Mutating a nanobody against a DUF4928 domain-containing protein

The target is a DUF4928 domain-containing protein from Enterobacteriaceae, possibly just one domain of it: MDREGAFQVGTTAFQVTTAPMEKLISHCIKIKRAGYRPVILTLESKVIAARQLADNVGMSELIAIQAAETFIGNNIEEIAIYDGDKIRESLARLIHLL

The starting nanobody, numbered sequentially along its chain like the target, is: EVQLVESGGGLVQPGGSLRLSCAASGRTSDLLVMAWFRQAPGQEREFVAGIHLEIGHTLYADSVRGRFTNSRDNSKNTLYLQMNSLRAEDTAVYYCAAANDLSGGSVFTAGGYSYWGQGTLVTVSS

Structure prediction before any mutation:
């Protein structure tokens, strides 16, 4: 698996990576087939590359791609509510690289 | 190995409709995507419409969005292209294409696809 970590909130399955690759997009297709909404969290500097990977396989409308910086800022209260060991572990690599 | 056979092409007036079919046979259970491409004389093959087979997600070129619809017969490994509001610019040979994966390529380019039919001619008279 080419991701640093993963966590789930409701029906949304977050995939965390510092290096988006084609294999992660293929994994997101499997997530979508299972009935979940796939979201890729990556560094701001990698968002455009991740979007291009999704677009190349025609999945740009079905896979949300967000910068980890933006995700943390927009969801700080929700992150505090959830038992966040897996969330914190999944994001730790990205936070270290910022 | 996958074989693709297109049918349904013909002559139609502008504003008319046609339905193309692509019957897939062989080892079709591993296919990820099927698509329609078209080629007008002197042009390269261009993407028209596609479908991710396991999730049913459809893709369309901007030039056909709203006029063409991909669909699939669940029981028969057959992809359909319903073409409505046809224009002279839609005149081309239409090809069905399929791929198990797109590594190294794009869903929107011919090079991403491993299997091709022989094509079916659609002529829209002006």
């Amino acid at each position: 698996m080419d991701r640093e970590g993963a966590f789930q909130v409701g029906t949304t399955a977050f995939q965390v990576t510092t290096a988006p690759m084609e294999k992660l997009i293929s994994h997101c297709i499997k997530i979508k087939r299972a009935g979940y909404r796939p979201v890729i969290l990556t560094l701001e500097s990698k968002v455009i590359a991740a979007r291009q990977l999704a677009d190349n396989v025609g999945m740009s409308e079905l896979i949300a791609i967000q910068a980890a910086e933006t995700f943390i800022g927009n969801n700080i209260e929700e992150i505090a509510i959830y038992d966040g060991d897996k969330i914190r572990e999944s994001l730790a690599r990205l936070i270290h690289l910022l | 190995e996958v074989q693709l056979v297109e049918s349904g092409g013909g002559l139609v007036q502008p504003g008319g409709s046609l339905r193309l079919s692509c019957a897939a046979s062989g080892r079709t259970s591993d296919l990820l995507v099927m698509a329609w491409f078209r080629q007008a004389p002197g042009q390269e093959r261009e993407f028209v419409a596609g479908i991710h087979l396991e999730i049913g997600h459809t893709l369309y070129a901007d030039s056909v969005r709203g006029r063409f619809t991909n669909s699939r017969d669940n029981s028969k490994n057959t992809l359909y292209l319903q073409m409505n509001s046809l224009r002279a610019e839609d005149t081309a040979v239409y090809y069905c294409a399929a791929a198990n994966d797109l590594s190294g390529g794009s869903v929107f380019t011919a090079g991403g696809y491993s299997y091709w039919g022989q094509g079916t001619l659609v002529t829209v008279s002006s």

Every structure and outcome here is a computed prediction, and none is measured in an experiment.

Q: What does E to V at position 54, in the nanobody's CDR2, do?

A: Predicted binding is weaker, so the starting design remains the running best. The mutation trades a negative charge for a small, branched hydrophobic group. Neither version can be placed on the target with confidence, so contacts cannot explain the difference.

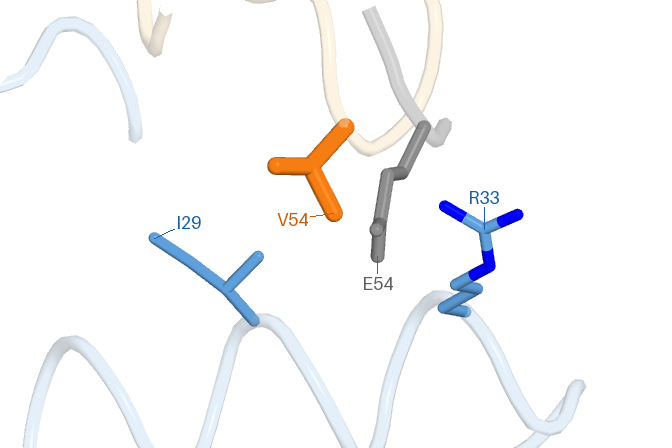
E to V at position 54 is shown with target I29 and R33, with the old side chain in gray, the new one in orange and target residues in blue. In every panel, a dashed line is a polar contact in that particular model; the discussion ignores those that don't recur across predictions.

Q: How about L to S at position 32 in CDR1, with L to F at position 102 in CDR3?

A: The pair is a predicted gain and becomes the running best. The nanobody now has a discernible pose, in which F102 grazes target E22 and V57, both in helices, while its S32 makes no consistent contact. A broad aromatic ring may suit this surface better than leucine, but the two mutations share the credit.

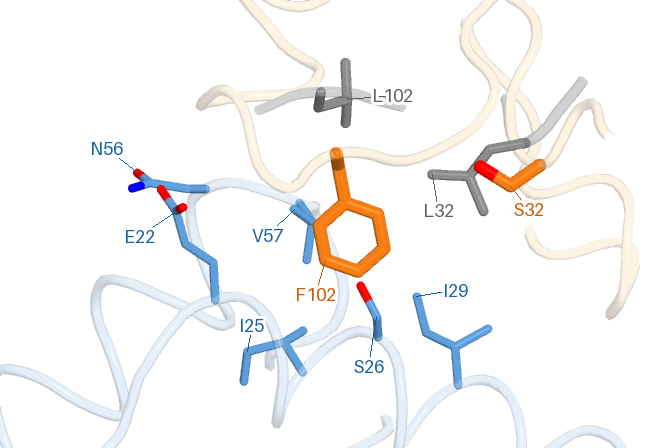
L to F at position 102 and L to S at position 32 are shown with target E22, I25, S26, I29, N56 and V57.

Q: What comes of three CDR3 mutations, A to I at position 99, F to Y at position 108 and Y to L at position 113?

A: They are expected to help, and all three are carried forward. Y108 rests against target N56 and G58 just as the phenylalanine does, and positions 99 and 113 have no lasting contact before or after. The contacts leave this gain unexplained.

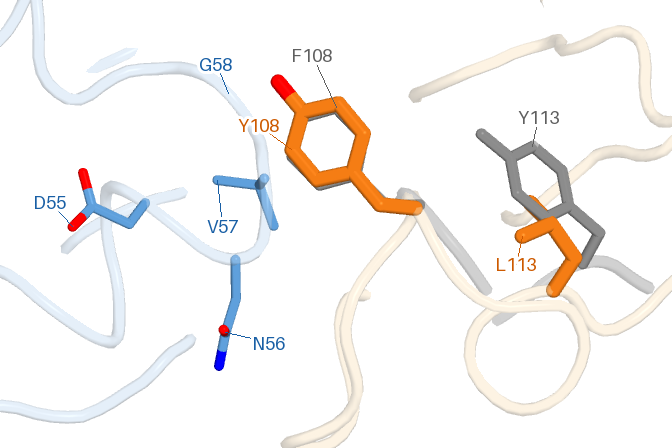
F to Y at position 108 and Y to L at position 113 are shown with target D55, N56, V57 and G58.

Q: What is the effect of S to P at position 103, also in CDR3?

A: It brings a large predicted loss and is dropped. The serine only brushes target E22, yet with proline there is no reliable pose. Proline restricts backbone angles and lacks an amide hydrogen, so the likely problem is the shape of the loop.

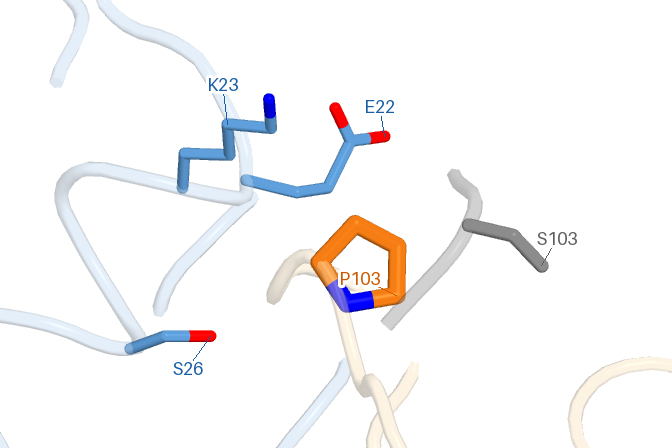
S to P at position 103 is overlaid on the earlier design's pose, with target E22, K23 and S26.

Q: What about E to R at position 54 together with G to D at position 104?

A: This is predicted to destabilize the complex severely, and the running best stands. Nanobody E54 lightly touches target I29, K30 and R33, and the G104 backbone hydrogen-bonds to target E22. The variant has no dependable pose. Each mutation could put like charges together, arginine by K30 and R33 and aspartate by E22, though their effects cannot be separated.

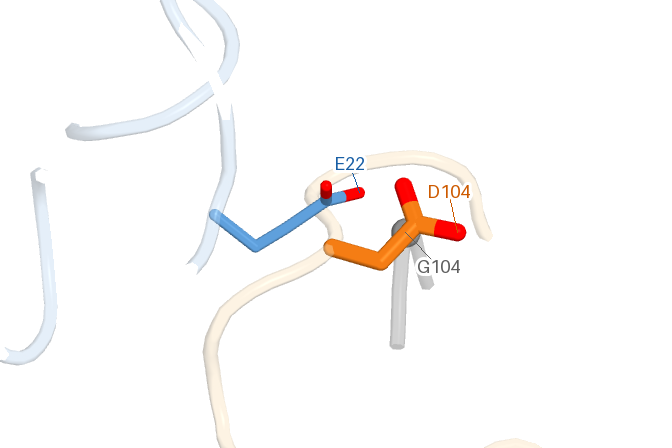
G to D at position 104 is laid onto the earlier design's pose beside target E22.

Q: How does H to Y at position 57, in CDR2, fare?

A: Predicted binding is stronger, and this becomes the running best. The histidine hydrogen-bonds to the backbone of target G58 and leans on L62, both in a target loop. Tyrosine keeps the L62 contact and hydrogen-bonds to target E61 instead. Its longer ring and hydroxyl plausibly fit a loop that offers both hydrophobic and polar partners.

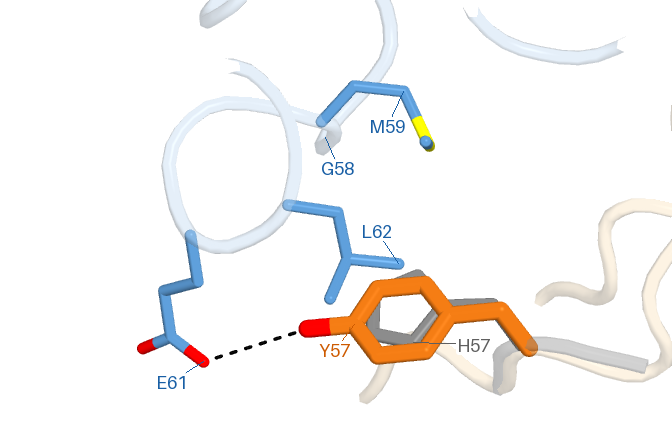
H to Y at position 57 is shown with target G58, M59, E61 and L62.

Q: What happens with Y to N at position 57 and G to S at position 104?

A: The pair is predicted to be very harmful and is discarded. Y57's contacts with target E61 and L62 and G104's backbone bond to target E22 give way to an uncertain pose. Asparagine is shorter than tyrosine and has no ring, while serine may crowd a spot where the backbone approaches the target closely. Either could contribute.

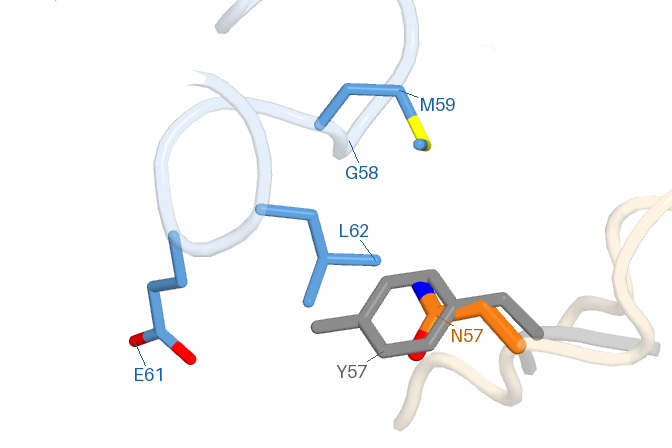
Y to N at position 57 is shown with target G58, M59, E61 and L62.

Q: What does F to D at position 102 do?

A: Predicted binding is much weaker, so phenylalanine stays. In the running best, its ring lies against target E22, I25, I29 and V57, a mostly hydrophobic patch. Aspartate holds none of these contacts. Two other hydrogen bonds also disappear, from the G104 backbone to target E22 and from S106 to the backbone of target N56. This suggests that the ring helps seat CDR3, and that a small acid is a poor match for a greasy patch edged by glutamate.

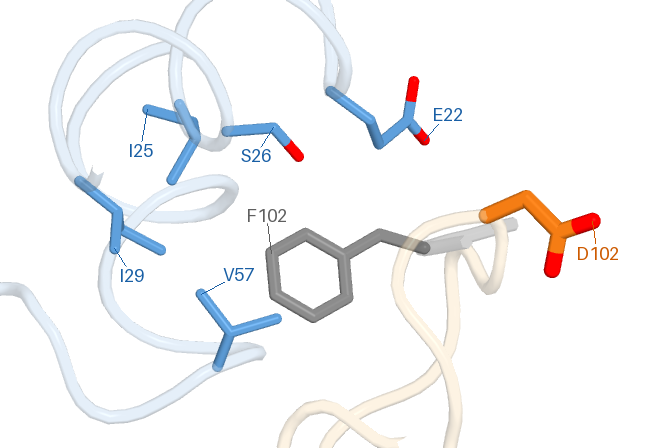
F to D at position 102 is shown with target E22, I25, S26, I29 and V57.

Q: In CDR2, how do E to S at position 54 and I to Y at position 55 work together?

A: They are expected to hurt badly, and neither is kept. Nanobody E54 lies against target R33 and forms a salt bridge with it, while I55 nestles among target I29, K32, R33 and M59. The variant's placement is unclear. Serine cannot supply the charge, and tyrosine may be too bulky for the space that isoleucine fills.

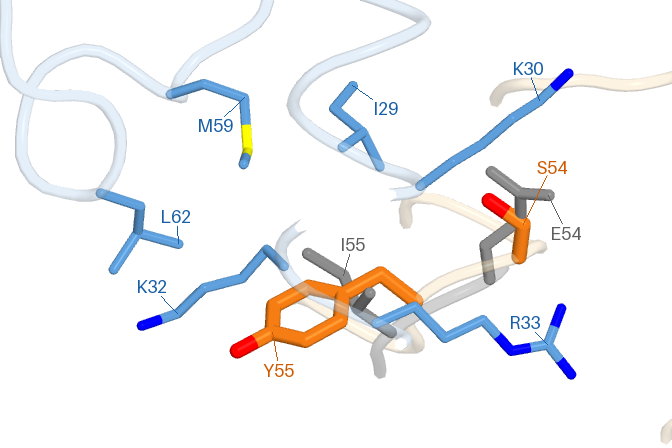
I to Y at position 55 and E to S at position 54 are shown with target I29, K30, K32, R33, M59 and L62.

Q: What follows from Y to L at position 57 and F to Y at position 102?

A: The result is a large predicted loss, with no change to the running best. The variant has no trustworthy pose. Leucine cannot make Y57's hydrogen bond to target E61, and tyrosine at 102 adds a polar hydroxyl to the ring that sits on target I25, I29 and V57.

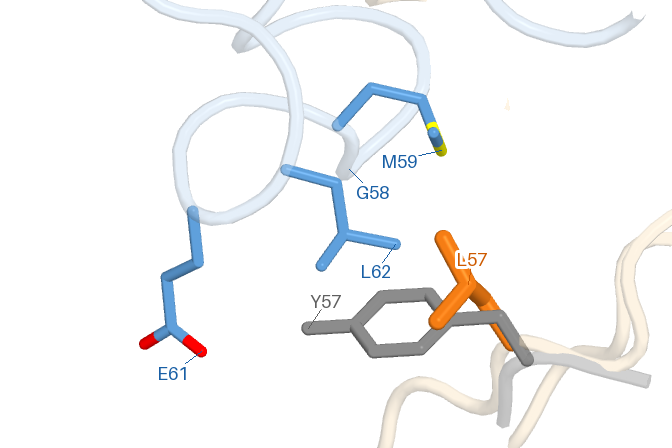
Y to L at position 57 is superimposed on the earlier design's pose, with target G58, M59, E61 and L62.

Q: And L to M at position 59, in CDR2, with F to Y at position 102?

A: Predicted binding again becomes far weaker, and both are set aside. Nanobody L59 rests on target G58 and F102 on its hydrophobic patch, but the variant finds no clear placement. Methionine is a fairly mild replacement for leucine, so suspicion falls on the hydroxyl at 102, although this trial does not isolate it.

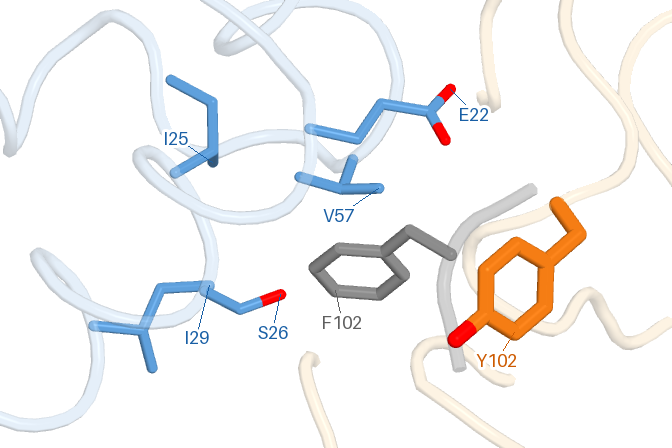
F to Y at position 102 is shown with target E22, I25, S26, I29 and V57.

Q: What if Y to A at position 57 accompanies F to Y at position 102?

A: The combination is predicted to destabilize the complex greatly and is not kept. The pose becomes uncertain here too. Alanine removes the ring and hydroxyl that meet target L62 and E61. Tyrosine at 102 now appears in three large predicted losses, which suggests that it fits poorly, but it always comes with another mutation.

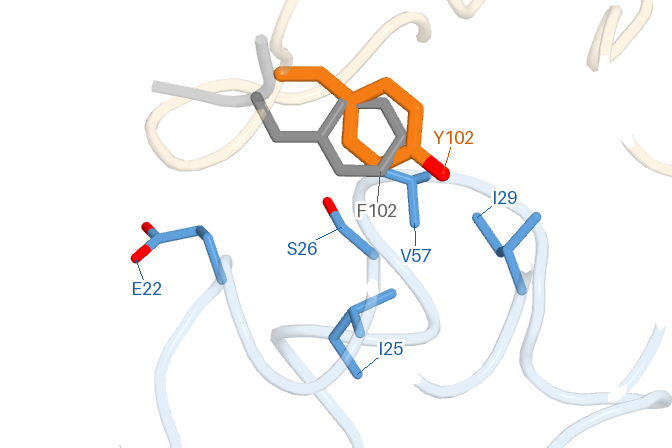
F to Y at position 102 is overlaid on the earlier design's pose, with target E22, I25, S26, I29 and V57.

Q: How does the nanobody take E to F at position 54, I to Q at position 55 and F to W at position 102?

A: The trio is expected to hurt a great deal, so the running best holds. No convincing pose remains. The mutations remove the charge paired with target R33, put a polar amide against target I29 and M59, and enlarge the ring on target I25 and V57. Any of these could be responsible.

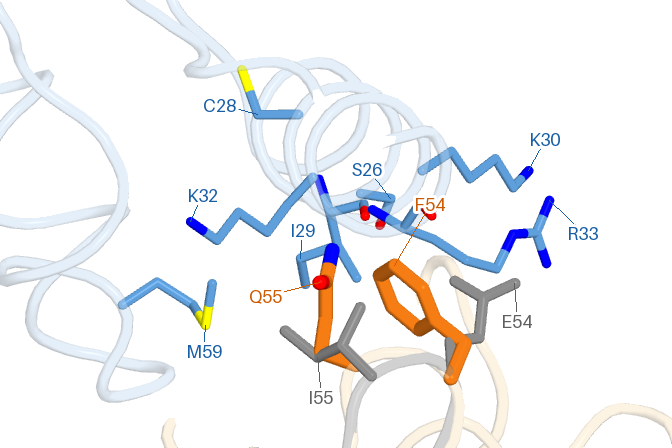
I to Q at position 55 and E to F at position 54 are laid onto the earlier design's pose, with target S26, C28, I29, K30, K32, R33 and M59.

Q: What does Y to R at position 57 do alone?

A: It causes a steep predicted loss, and tyrosine stays. Arginine could in principle pair with target E61, the tyrosine's hydrogen-bond partner, but the variant has no reliable pose. A flexible, charged side chain probably cannot replace a flat ring lying on target L62.

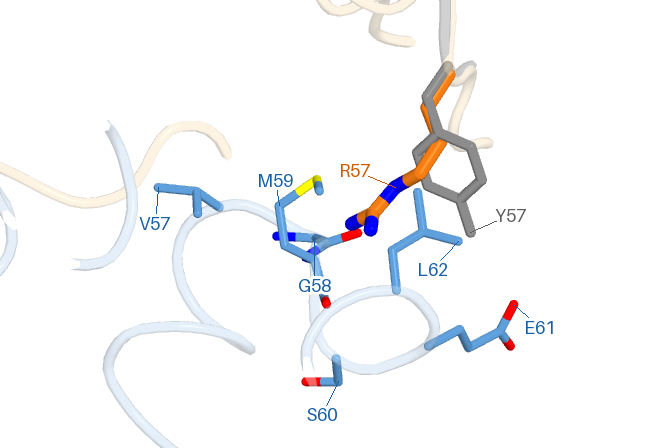
Y to R at position 57 is overlaid on the earlier design's pose, with target V57, G58, M59, S60, E61 and L62.

Q: What about E to S at position 54 with Y to N at position 57?

A: This is predicted to be harmful and is dropped. A pose survives, showing what is lost. Nanobody S54 only skims target I29 and R33, without the salt bridge, and N57 still touches target L62 but has no hydrogen bond to E61. The loss is milder than when these mutations come with tyrosine at 55 or serine at 104, hinting that those partners add damage of their own.

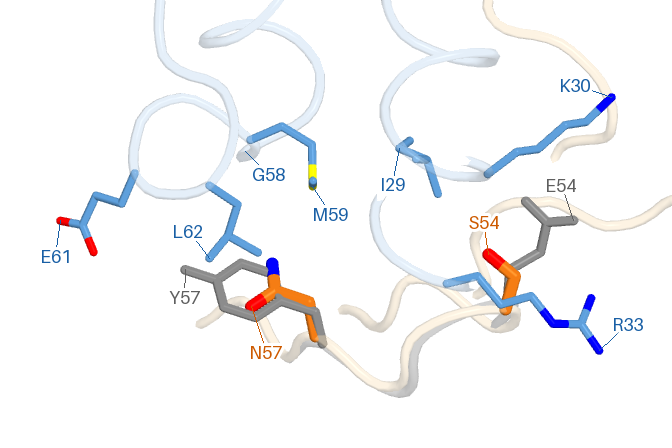
Y to N at position 57 and E to S at position 54 are shown with target I29, K30, R33, G58, M59, E61 and L62.

Q: What is the effect of S to H at position 106, in CDR3?

A: Predicted binding is much weaker, and the mutation is left behind. The serine tucks against target N56 and hydrogen-bonds to its backbone. With histidine the nanobody cannot be placed reliably, perhaps because the ring is too big for such a close approach.

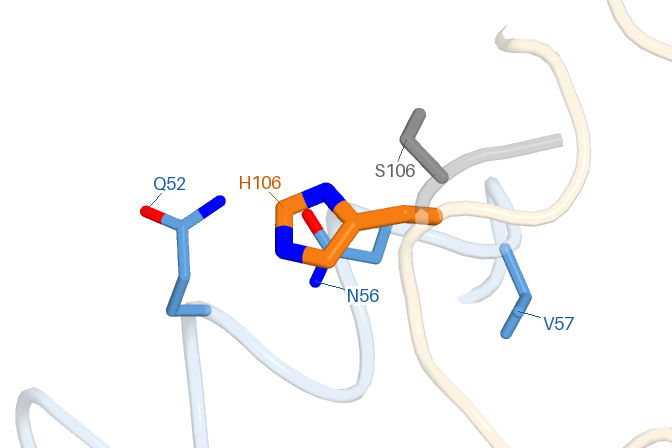
S to H at position 106 is laid onto the earlier design's pose, with target Q52, N56 and V57.

Q: How do H to P at position 52 and L to S at position 59, both in CDR2, fare?

A: They give a large predicted loss, leaving the running best in place. Nanobody H52 hydrogen-bonds to the backbone of target V57 and presses against target V57 and M59, while nanobody L59 covers target G58. The variant's pose is unresolved. Proline cannot donate a hydrogen bond and may distort CDR2, and serine offers less surface than leucine.

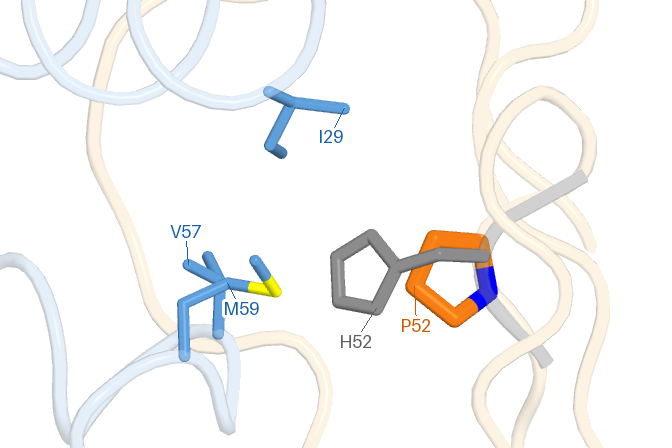
H to P at position 52 is superimposed on the earlier design's pose, with target I29, V57 and M59.

Q: What happens with V to F at position 33 in CDR1 and T to S at position 109 in CDR3?

A: The pair is predicted to stabilize the complex and becomes the running best. Neither position touches the target consistently, before or after, but contacts shift elsewhere. Nanobody E54 gains a salt bridge with target K30, Y57 gains contact with target M59, and the G104 backbone gains a hydrogen bond to target N56. Meanwhile F102 no longer rests on target E22, and S106 loses its bond to the N56 backbone. One or both mutations may act indirectly by repositioning the binding loops.

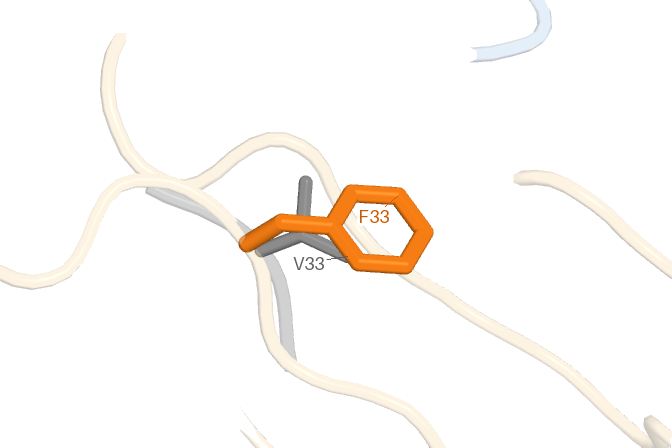
V to F at position 33 is shown, with no target residue near enough to be drawn.

That design is the best overall. Its predicted binding is far stronger than the starting nanobody's, though the modelled interface carries only moderate confidence. Its sequence is: EVQLVESGGGLVQPGGSLRLSCAASGRTSDLSFMAWFRQAPGQEREFVAGIHLEIGYTLYADSVRGRFTNSRDNSKNTLYLQMNSLRAEDTAVYYCAAINDFSGGSVYSAGGLSYWGQGTLVTVSS

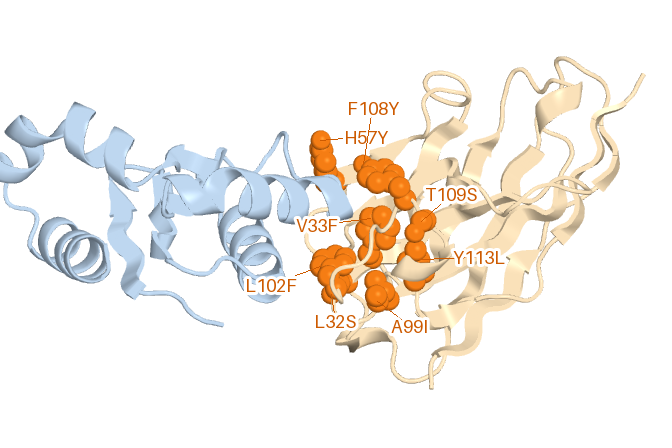
The whole final complex is shown with the target in pale blue, the nanobody in pale orange and side chains that differ from the start as orange spheres.

So what does this target want from a binder? The predictions favor an interface carried by CDR2 and CDR3. In CDR2, they favor an acid at 54 facing target K30 and R33, and a compact hydrophobic residue at 55 among target I29, K32, R33 and M59. Tyrosine is preferred at 57, where it ends up on target M59 and L62. Histidine at 52 bonds to the backbone of target V57, and leucine at 59 covers target G58. The support for 52, 55 and 59 comes only from combined mutations.

In CDR3, the predictions favor phenylalanine at 102 against target V57, followed by small residues that let the loop come close. Glycine at 104 bonds through its backbone to target E22 and N56, and serine at 106 sits against N56. Nanobody V107 adds a backbone-to-backbone bond with N56 and touches target V57, and an aromatic residue at 108 lies on target G58.

The clearest things to avoid, each predicted to hurt on its own, are valine at 54, arginine at 57, aspartate at 102, proline at 103 and histidine at 106. Larger rings at 102 and any side chain at 104 also look unfavorable, though they appear only alongside other mutations.